# A nanobody against archaeal elongation factor 1-beta

The binder covers a mixed surface of archaeal elongation factor 1-beta: exposed β-strands lined with acidic side chains, a charged helix on one side, and a hydrophobic patch on the other. The binder is a nanobody, and residues are numbered sequentially along each chain, not by an antibody scheme.

Target sequence: MGKVAVSFKVMPSDETKDLVAIEKGLKEDLSKNYTLGKSSIEELAFGIKVLKLIVIMGDEGGLVDSVEQRIRSFQDVGEVEVEEVSLIS

Starting nanobody: QVQLVESGGGLVQAGGSLRLSCAASGSISRIFMMGWYRQAPGKERELVAAIFGRSIIRYADSVKGRFTISRDNAKNTVYLQMNSLKPEDTAVYYCNFEARGGGSEDLRLHDYWGKGTPVTVSS

Predicted complex (target, then binder):
């Protein structure tokens, strides 16, 4: 079974939400079923910040979308997107 | 393929108003950012206004209070209402979407750019 490292780019639901708290909650939740890679909070523009989070998963079809939907449903998450998908053997 | 088409530019007197529109044609989904950039002759392109995610809006200081960005998600369209225009606002205005394309196999975010719509504000 092959593995992929998927980079997710996560925005809060609005500017009052704390990305540090979102990061902590996502890592606690996702680590139950997935190996997590690097995470970081980075600036985009005009003081807007984004959370970048790497999740390692199997390369089965639909799994990336399933994880994305789980992140999107998380408290205070407004938008999530896949930035990169890298095969790892 | 996704194409962005701007409209609404033109020549206007200082103090006047214009409304720019930018519509995406083709398959587009999961829009992360919709925004407007501008580039005046001899200057670097600058971000004017953007909507990030669902509701986070930012403006360049030079346009805050005069310009309003909005969107129509049903039409994949972003608007820029430009009021109290000044000669300094003269530029080519470019629309930019950061979004997932409609193809089911490509999960990645892409940058899409329009070709630009010129705006000239006469004194």
């Amino acid at each position: 079974m092959g593995k992929v490292a998927v980079s997710f780019k996560v925005m809060p639901s609005d500017e009052t939400k704390d990305l540090v708290a979102i990061e902590k909650g996502l890592k606690e939740d996702l680590s139950k079923n997935y190996t997590l890679g690097k995470s970081s909070i980075e600036e985009l523009a005009f003081g807007i910040k984004v959370l970048k989070l790497i999740v390692i998963m199997g390369d089965e079809g639909g799994l990336v979308d399933s994880v994305e939907q789980r992140i999107r449903s998380f408290q205070d998450v407004g938008e999530v997107e896949v930035e990169e998908v890298s095969l790892i053997s | 393929q996704v194409q962005l088409v701007e409209s609404g530019g033109g020549l206007v007197q200082a103090g006047g108003s214009l409304r720019l529109s930018c519509a995406a044609s083709g398959s587009i989904s999961r829009i992360f950012m919709m925004g407007w950039y501008r580039q005046a002759p001899g200057k670097e392109r600058e971000l004017v206004a953007a909507i990030f995610g669902r509701s986070i809006i930012r403006y360049a200081d030079s346009v805050k209070g005069r310009f309003t960005i909005s969107r129509d998600n049903a039409k994949n369209t972003v608007y820029l209402q430009m009021n109290s225009l000044k000669p300094e606002d003269t530029a080519v205005y470019y629309c930019n979407f950061e979004a997932r394309g409609g193809g089911s196999e490509d999960l990645r975010l892409h940058d899409y750019w329009g070709k630009g719509t010129p705006v000239t504000v006469s004194s």

All structures and binding changes here are computed predictions, not experimental observations. Each mutant is built on the best design so far, the incumbent, and compared with it.

At the start, CDR1 lies over the target's strands and reaches its helix at R72. CDR2 covers the hydrophobic patch of target M11, L44, F46 and I48. CDR3 runs alongside the target strand carrying E81 and V82, and binder R100 forms salt bridges with target D65 and E68.

## CDR1 and CDR3 on the strands and helix

The first mutant carries F32→Y, and the predicted verdict is destabilizing for binding. Binder F32 rests on target K9, M11, E79 and E81, whereas the tyrosine version cannot be placed reliably on the target. The added hydroxyl may be hard to accommodate, though there are no dependable new contacts to confirm this. The starting design remains the incumbent.

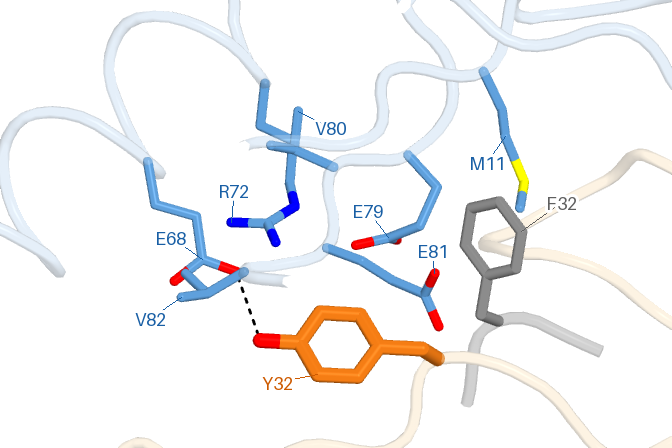
F32→Y near target M11, E79 and E81, with the old side chain in gray, the new one in orange and target residues in blue. In every panel, a dashed line is a polar contact in that particular model; some don't hold up in repeat predictions, and the text doesn't count them.

If the binder takes on R30→N, its engagement with the target will likely be preserved. The arginine forms a salt bridge with target E68 but also lies against the like-charged R72. Asparagine gives up both and touches target E81, so losing an attraction may be offset by losing a repulsion. The incumbent stays.

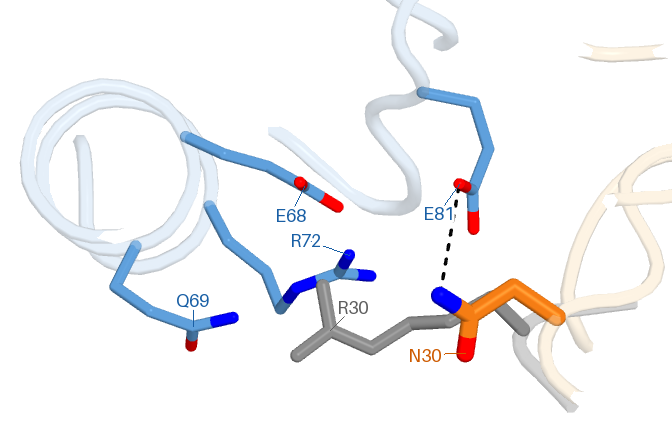
R30→N beside target E68, R72 and E81.

With R30→K, F32→T, L107→D and L109→F in place, predicted binding is weaker than for the incumbent, and the model finds no convincing arrangement of the complex. Threonine removes the ring over target M11, and aspartate puts a charge where leucine met target V64 and V82. Either could hurt, but the substitutions cannot be judged separately, and none is kept.

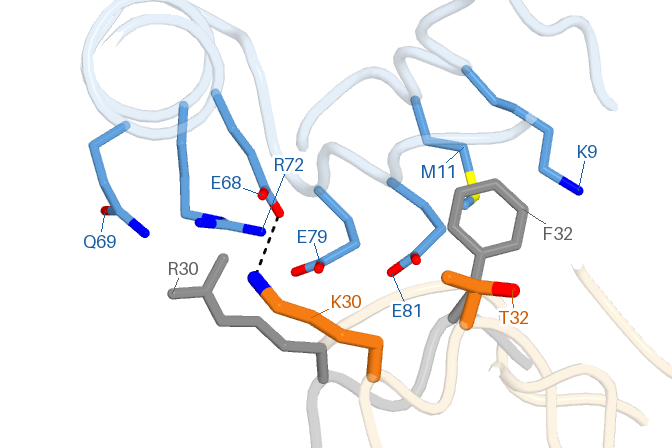
R30→K and F32→T near target K9, M11, E68 and R72.

For L109→Y, the computed verdict is strongly stabilizing for binding. The leucine touches target E81 and makes a backbone-to-backbone hydrogen bond with V82. Tyrosine keeps these, lies against V82, and adds hydrogen bonds to target E68, R72 and the V80 backbone. Binder R30 loses its salt bridge to target E68, but anchoring a hydroxyl among these polar groups apparently outweighs that. This mutant becomes the incumbent.

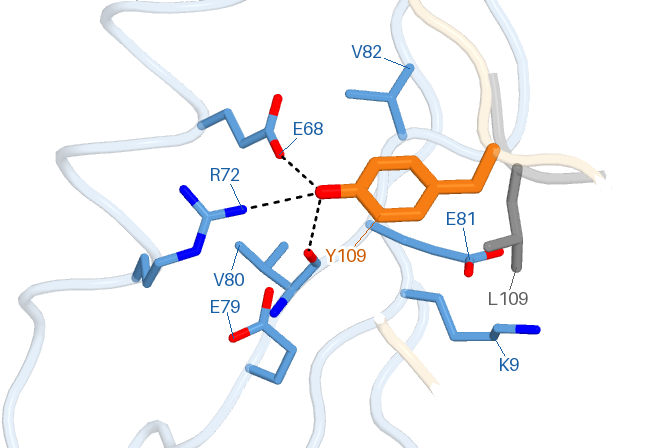
L109→Y among target E68, R72, V80, E81 and V82.

## The hydrophobic patch and the charged residues across the face

If the binder takes on F52→W, its engagement will likely be enhanced. The phenylalanine in CDR2 sits against target M11, L44 and I48. Tryptophan retains these and extends to target A45, so the larger ring probably buries more of the nonpolar patch. W52 is carried forward alongside Y109.

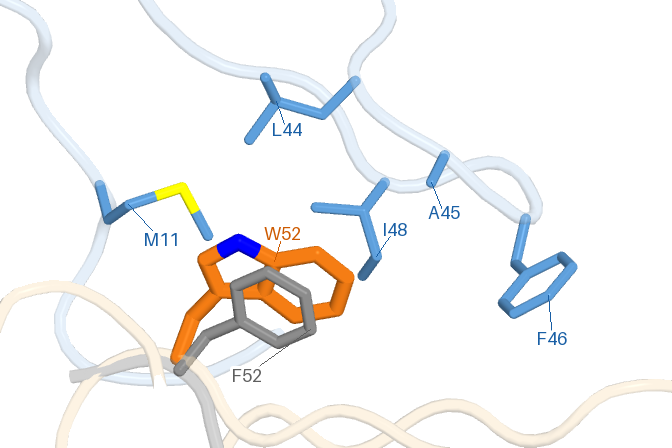
F52→W against target M11, L44, A45 and I48.

With R30→I in place, binding is predicted to be weaker than for the incumbent. The arginine, already without its salt bridge, lies against target R72. Isoleucine keeps that contact and removes the pairing of like charges, so the contacts do not explain the loss. Arginine stays.

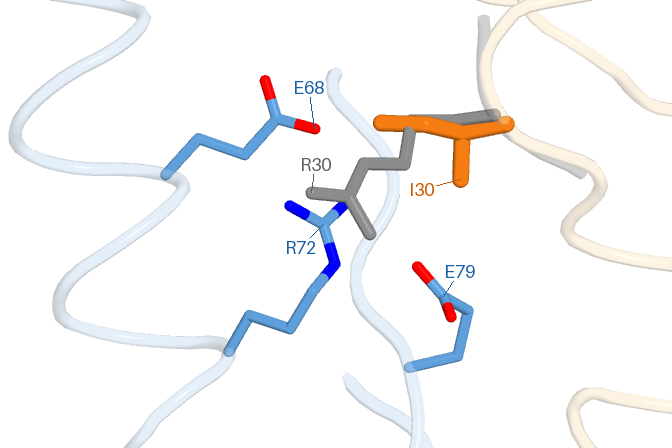
R30→I near target E68, R72 and E79.

The substitution E98→D is computed to be neutral for binding. Binder E98 forms a salt bridge with target K9 while pressing against the like-charged E81. The shorter aspartate loses the bridge and the direct contact with E81, though it remains near that charge. The bridge seems to bring little net benefit in this acidic setting. The incumbent is unchanged.

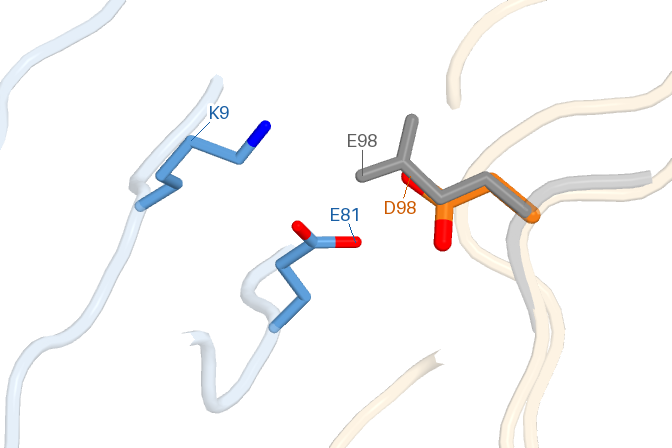
E98→D beside target K9 and E81.

## CDR1, CDR3 and the target's edge strand

If the binder takes on R30→I, M33→F, L107→P and Y109→S together, its engagement will likely be enhanced. I30 touches target E79 as well as R72, position 33 has no steady target contact before or after, and proline takes over leucine's contact with target V64. Serine gives up the tyrosine's hydrogen bonds to target E68, R72 and V80, but forms one to E81 and keeps the backbone link to V82.

Elsewhere, binder R54 gains contact with target G78 and binder A60 with target F46, while binder R58 loses its hydrogen bond to the F46 backbone. Proline might steady CDR3, but no single substitution can be credited. All four enter the new incumbent, including the isoleucine that was predicted to weaken binding alone.

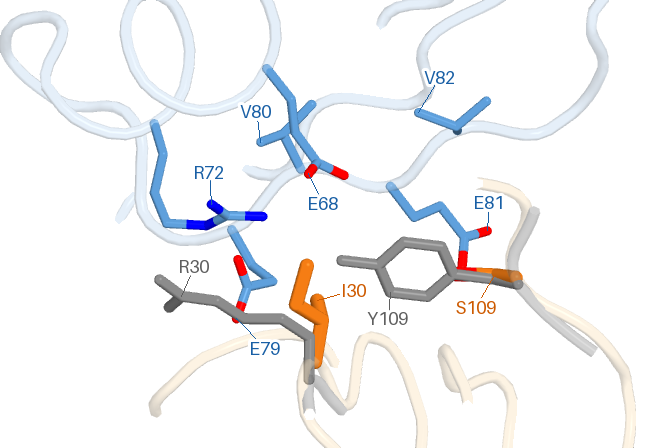
Y109→S and R30→I near target R72, E79, E81 and V82.

With I31→L, F32→P, P107→V and R108→H in place, predicted binding is far weaker than for the incumbent, and the binding geometry becomes uncertain. Binder I31 only grazes target E79, but F32 now spans target K9, M11, V50 and E79 through E81, and binder R108 forms a salt bridge with target E84. Losing the ring or the charge could be costly, as could reshaping either loop. The set is discarded.

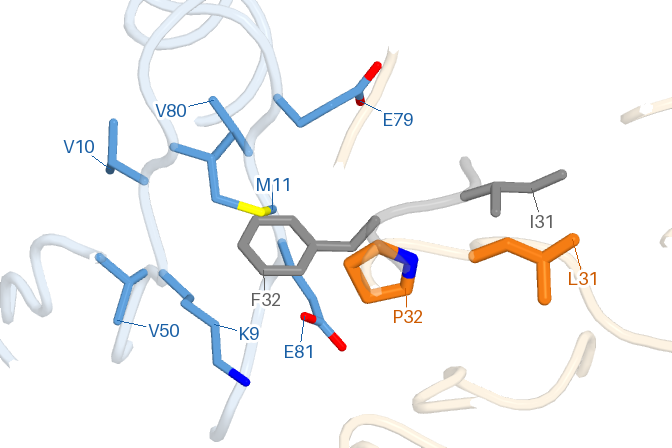
F32→P and I31→L over target K9, M11, V50 and E79 through E81.

## The CDR2 rim and the neighbouring loops

For R58→K, the predicted verdict is neutral for binding. Like arginine, lysine forms a salt bridge with target E15 and lies along F46 and I48. Both offer a long aliphatic stem with a positive tip, which seems to suit a spot where hydrophobic residues border an acid. The incumbent keeps R58.

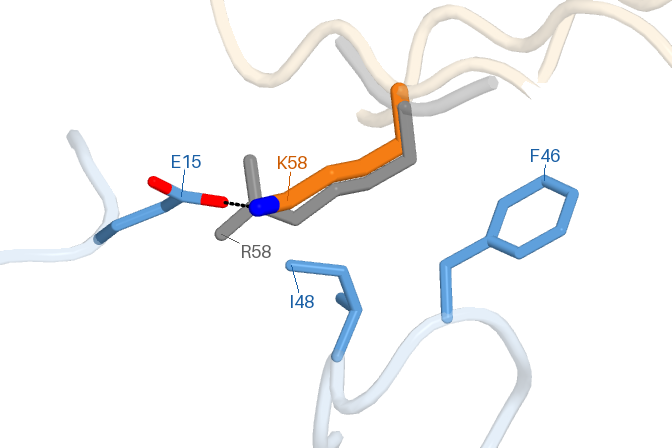
R58→K beside target E15, F46 and I48.

If the binder takes on R54→F, P107→F, R108→K and S109→R, its engagement will likely be severely impaired. No trustworthy placement emerges. In the incumbent, binder R54 hydrogen-bonds to the backbone of target G78, which a phenylalanine side chain cannot do. Larger residues at 107 and 109 might also crowd CDR3 against the target, but the cause is unresolved. None is retained.

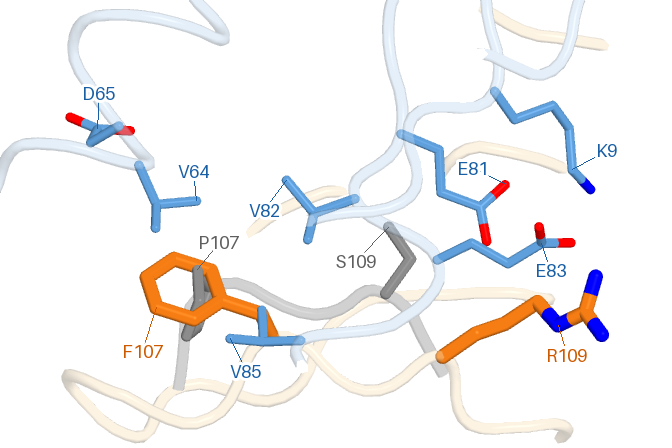
P107→F and S109→R near target V64, E81 and V82.

With F32→Y in place, now on the current incumbent, predicted binding is weaker. The tyrosine touches target E79 and E81 but loses the phenylalanine's contacts with K9, M11, V50 and V80. Binder S55 also loses its hydrogen bond to the backbone of target S13. The hydroxyl probably keeps the ring from settling into its largely nonpolar seat, consistent with the earlier tyrosine mutant. F32 stays.

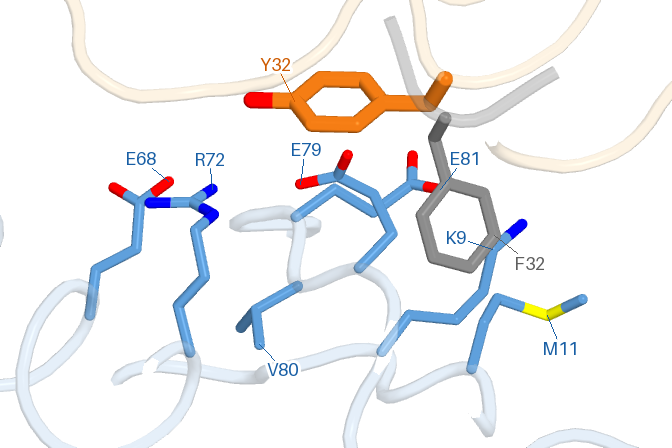
F32→Y near target K9, M11, E79, V80 and E81.

## Side chains at the patch and along the edge strand

The substitution W52→V is computed to be strongly destabilizing for binding. Valine still touches target M11 and I48 but no longer reaches L44 or A45. Hydrophobic character alone seems insufficient, since coverage of the patch and predicted binding both fall with the smaller side chain. Tryptophan is retained.

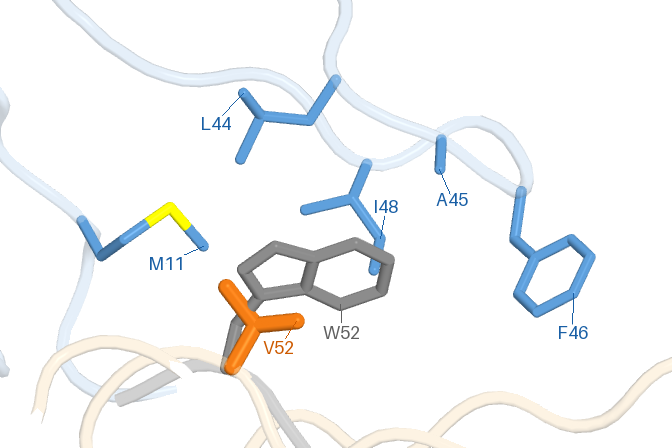
W52→V against target M11, L44, A45 and I48.

If the binder takes on S109→L, restoring the starting residue, its engagement will likely be greatly impaired. Leucine keeps the backbone bond with target V82 and the contact with E81, but cannot hydrogen-bond to E81 through its side chain. Binder I30 also slips off target R72, and binder F32 off target V80. Serine and tyrosine have now each outperformed leucine in the predictions, suggesting that a hydroxyl matters here more than size. S109 stays.

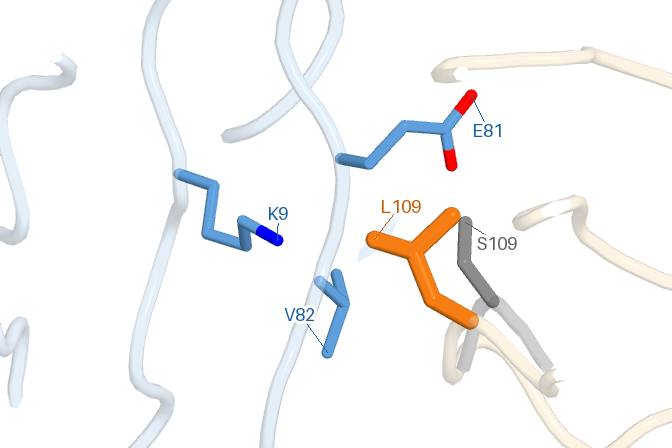
S109→L beside target K9, E81 and V82.

With R58→N in place, binding is expected to be weaker than for the incumbent. Asparagine still touches target F46 and I48 but loses the salt bridge to E15, and binder W52 loses contact with target A45. Since lysine keeps the bridge and is tolerated, a positive charge that reaches E15 is probably the useful feature. The mutant is set aside.

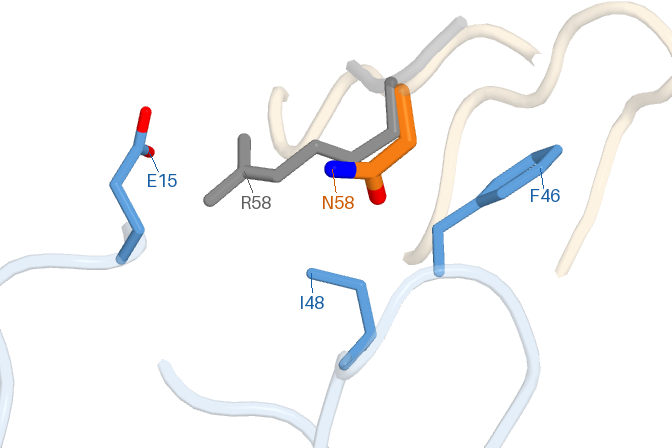
R58→N near target E15, F46 and I48.

For I56→L, Y59→R, E98→L and R108→I together, the predicted verdict is strongly destabilizing, with no well-defined complex. In the incumbent, binder I56 fits against target P12, D14 and I48, while binder Y59 only brushes target F46. The substitutions at 98 and 108 remove the charges that pair with target K9 and E84. Because E98→D loses the K9 bridge without a predicted penalty, that loss alone is an unlikely explanation. The incumbent stands.

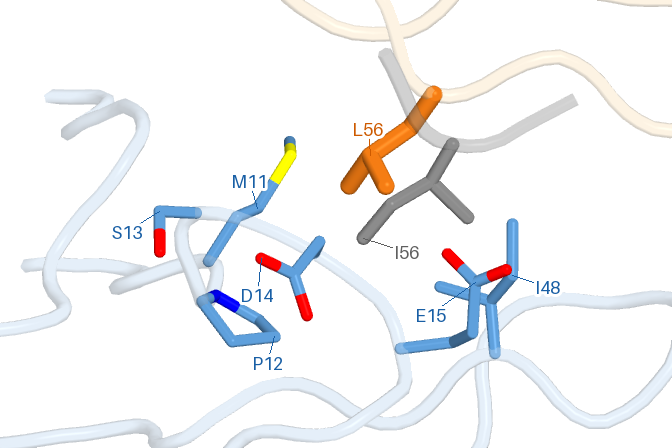
I56→L near target P12, D14 and I48.

If the binder takes on W52→D, its engagement will likely be severely impaired. Of the tryptophan's partners, target M11, L44, A45 and I48, aspartate retains only M11. Binder F33 now touches target L44, evidently without compensating. A short, charged side chain probably leaves the patch poorly covered and is costly to strip of water. W52 stays.

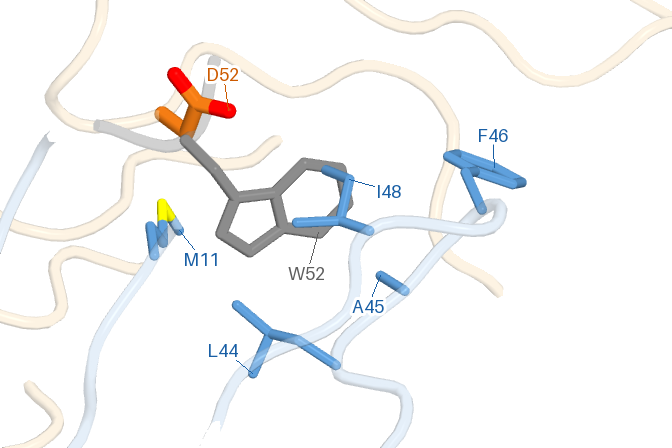
W52→D at the patch of target M11, L44, A45 and I48.

## CDR1 beside the helix

With I30→R in place, predicted binding is about the same as for the incumbent. Arginine trades the isoleucine's contact with target E79 for a salt bridge to E68, and again lies against the like-charged R72. These effects may cancel. Isoleucine fared worse than arginine in the earlier background, so the preference here appears to depend on the surrounding residues. I30 is kept.

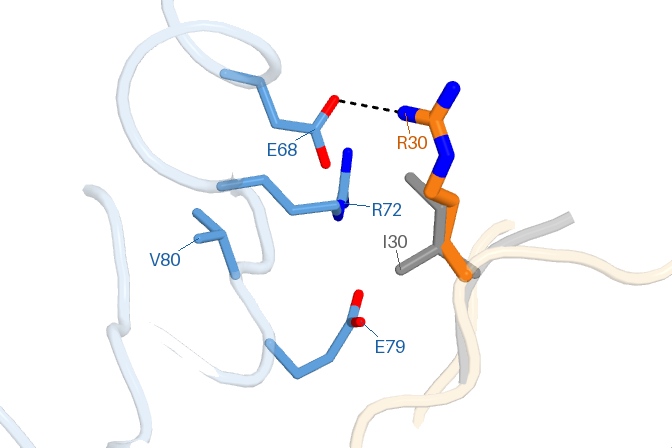
I30→R near target E68, R72 and E79.

## What the target wants from a binder

The best design carries R30→I, M33→F, F52→W, L107→P and L109→S. Its predicted binding is far stronger than that of the starting nanobody, and its interface is modelled with confidence.

Final nanobody: QVQLVESGGGLVQAGGSLRLSCAASGSISIIFFMGWYRQAPGKERELVAAIWGRSIIRYADSVKGRFTISRDNAKNTVYLQMNSLKPEDTAVYYCNFEARGGGSEDPRSHDYWGKGTPVTVSS

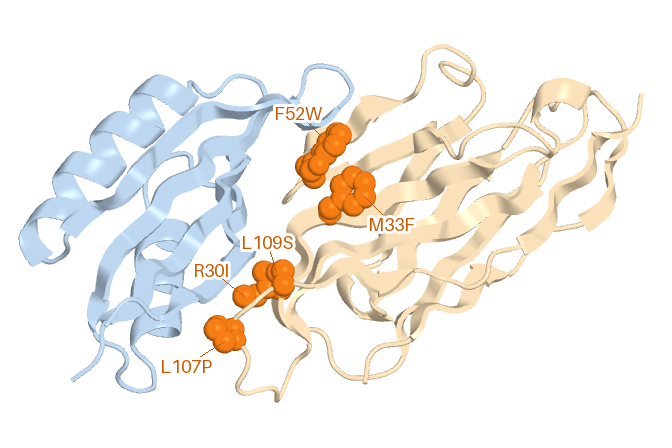
The whole final complex, with the target in pale blue, the binder in pale orange and side chains that differ from the start as orange spheres.

The predictions favor two aromatic anchors on the binder: phenylalanine at 32, seated over target M11, V50 and the neighbouring strand, and tryptophan at 52, covering target M11, L44, A45 and I48. At binder 109 they favor a hydroxyl-bearing side chain, serine in the final context, alongside the backbone bond to target V82. At binder 58 they favor arginine or lysine, able to reach target E15.

Binder position 30 shows no consistent preference, and 98 accepts either acid. Binder R54, R100, P107 and R108 contact target G78, D65 and E68, V64, and E84 respectively, but their individual contributions are not isolated, nor is that of binder F33.

The predictions argue against tyrosine at binder 32, small or acidic side chains at 52, a short neutral residue at 58, and leucine at 109. Every combination that replaces F32 or R108 is also predicted to bind less well, so both are best preserved, although the evidence for R108 is only indirect.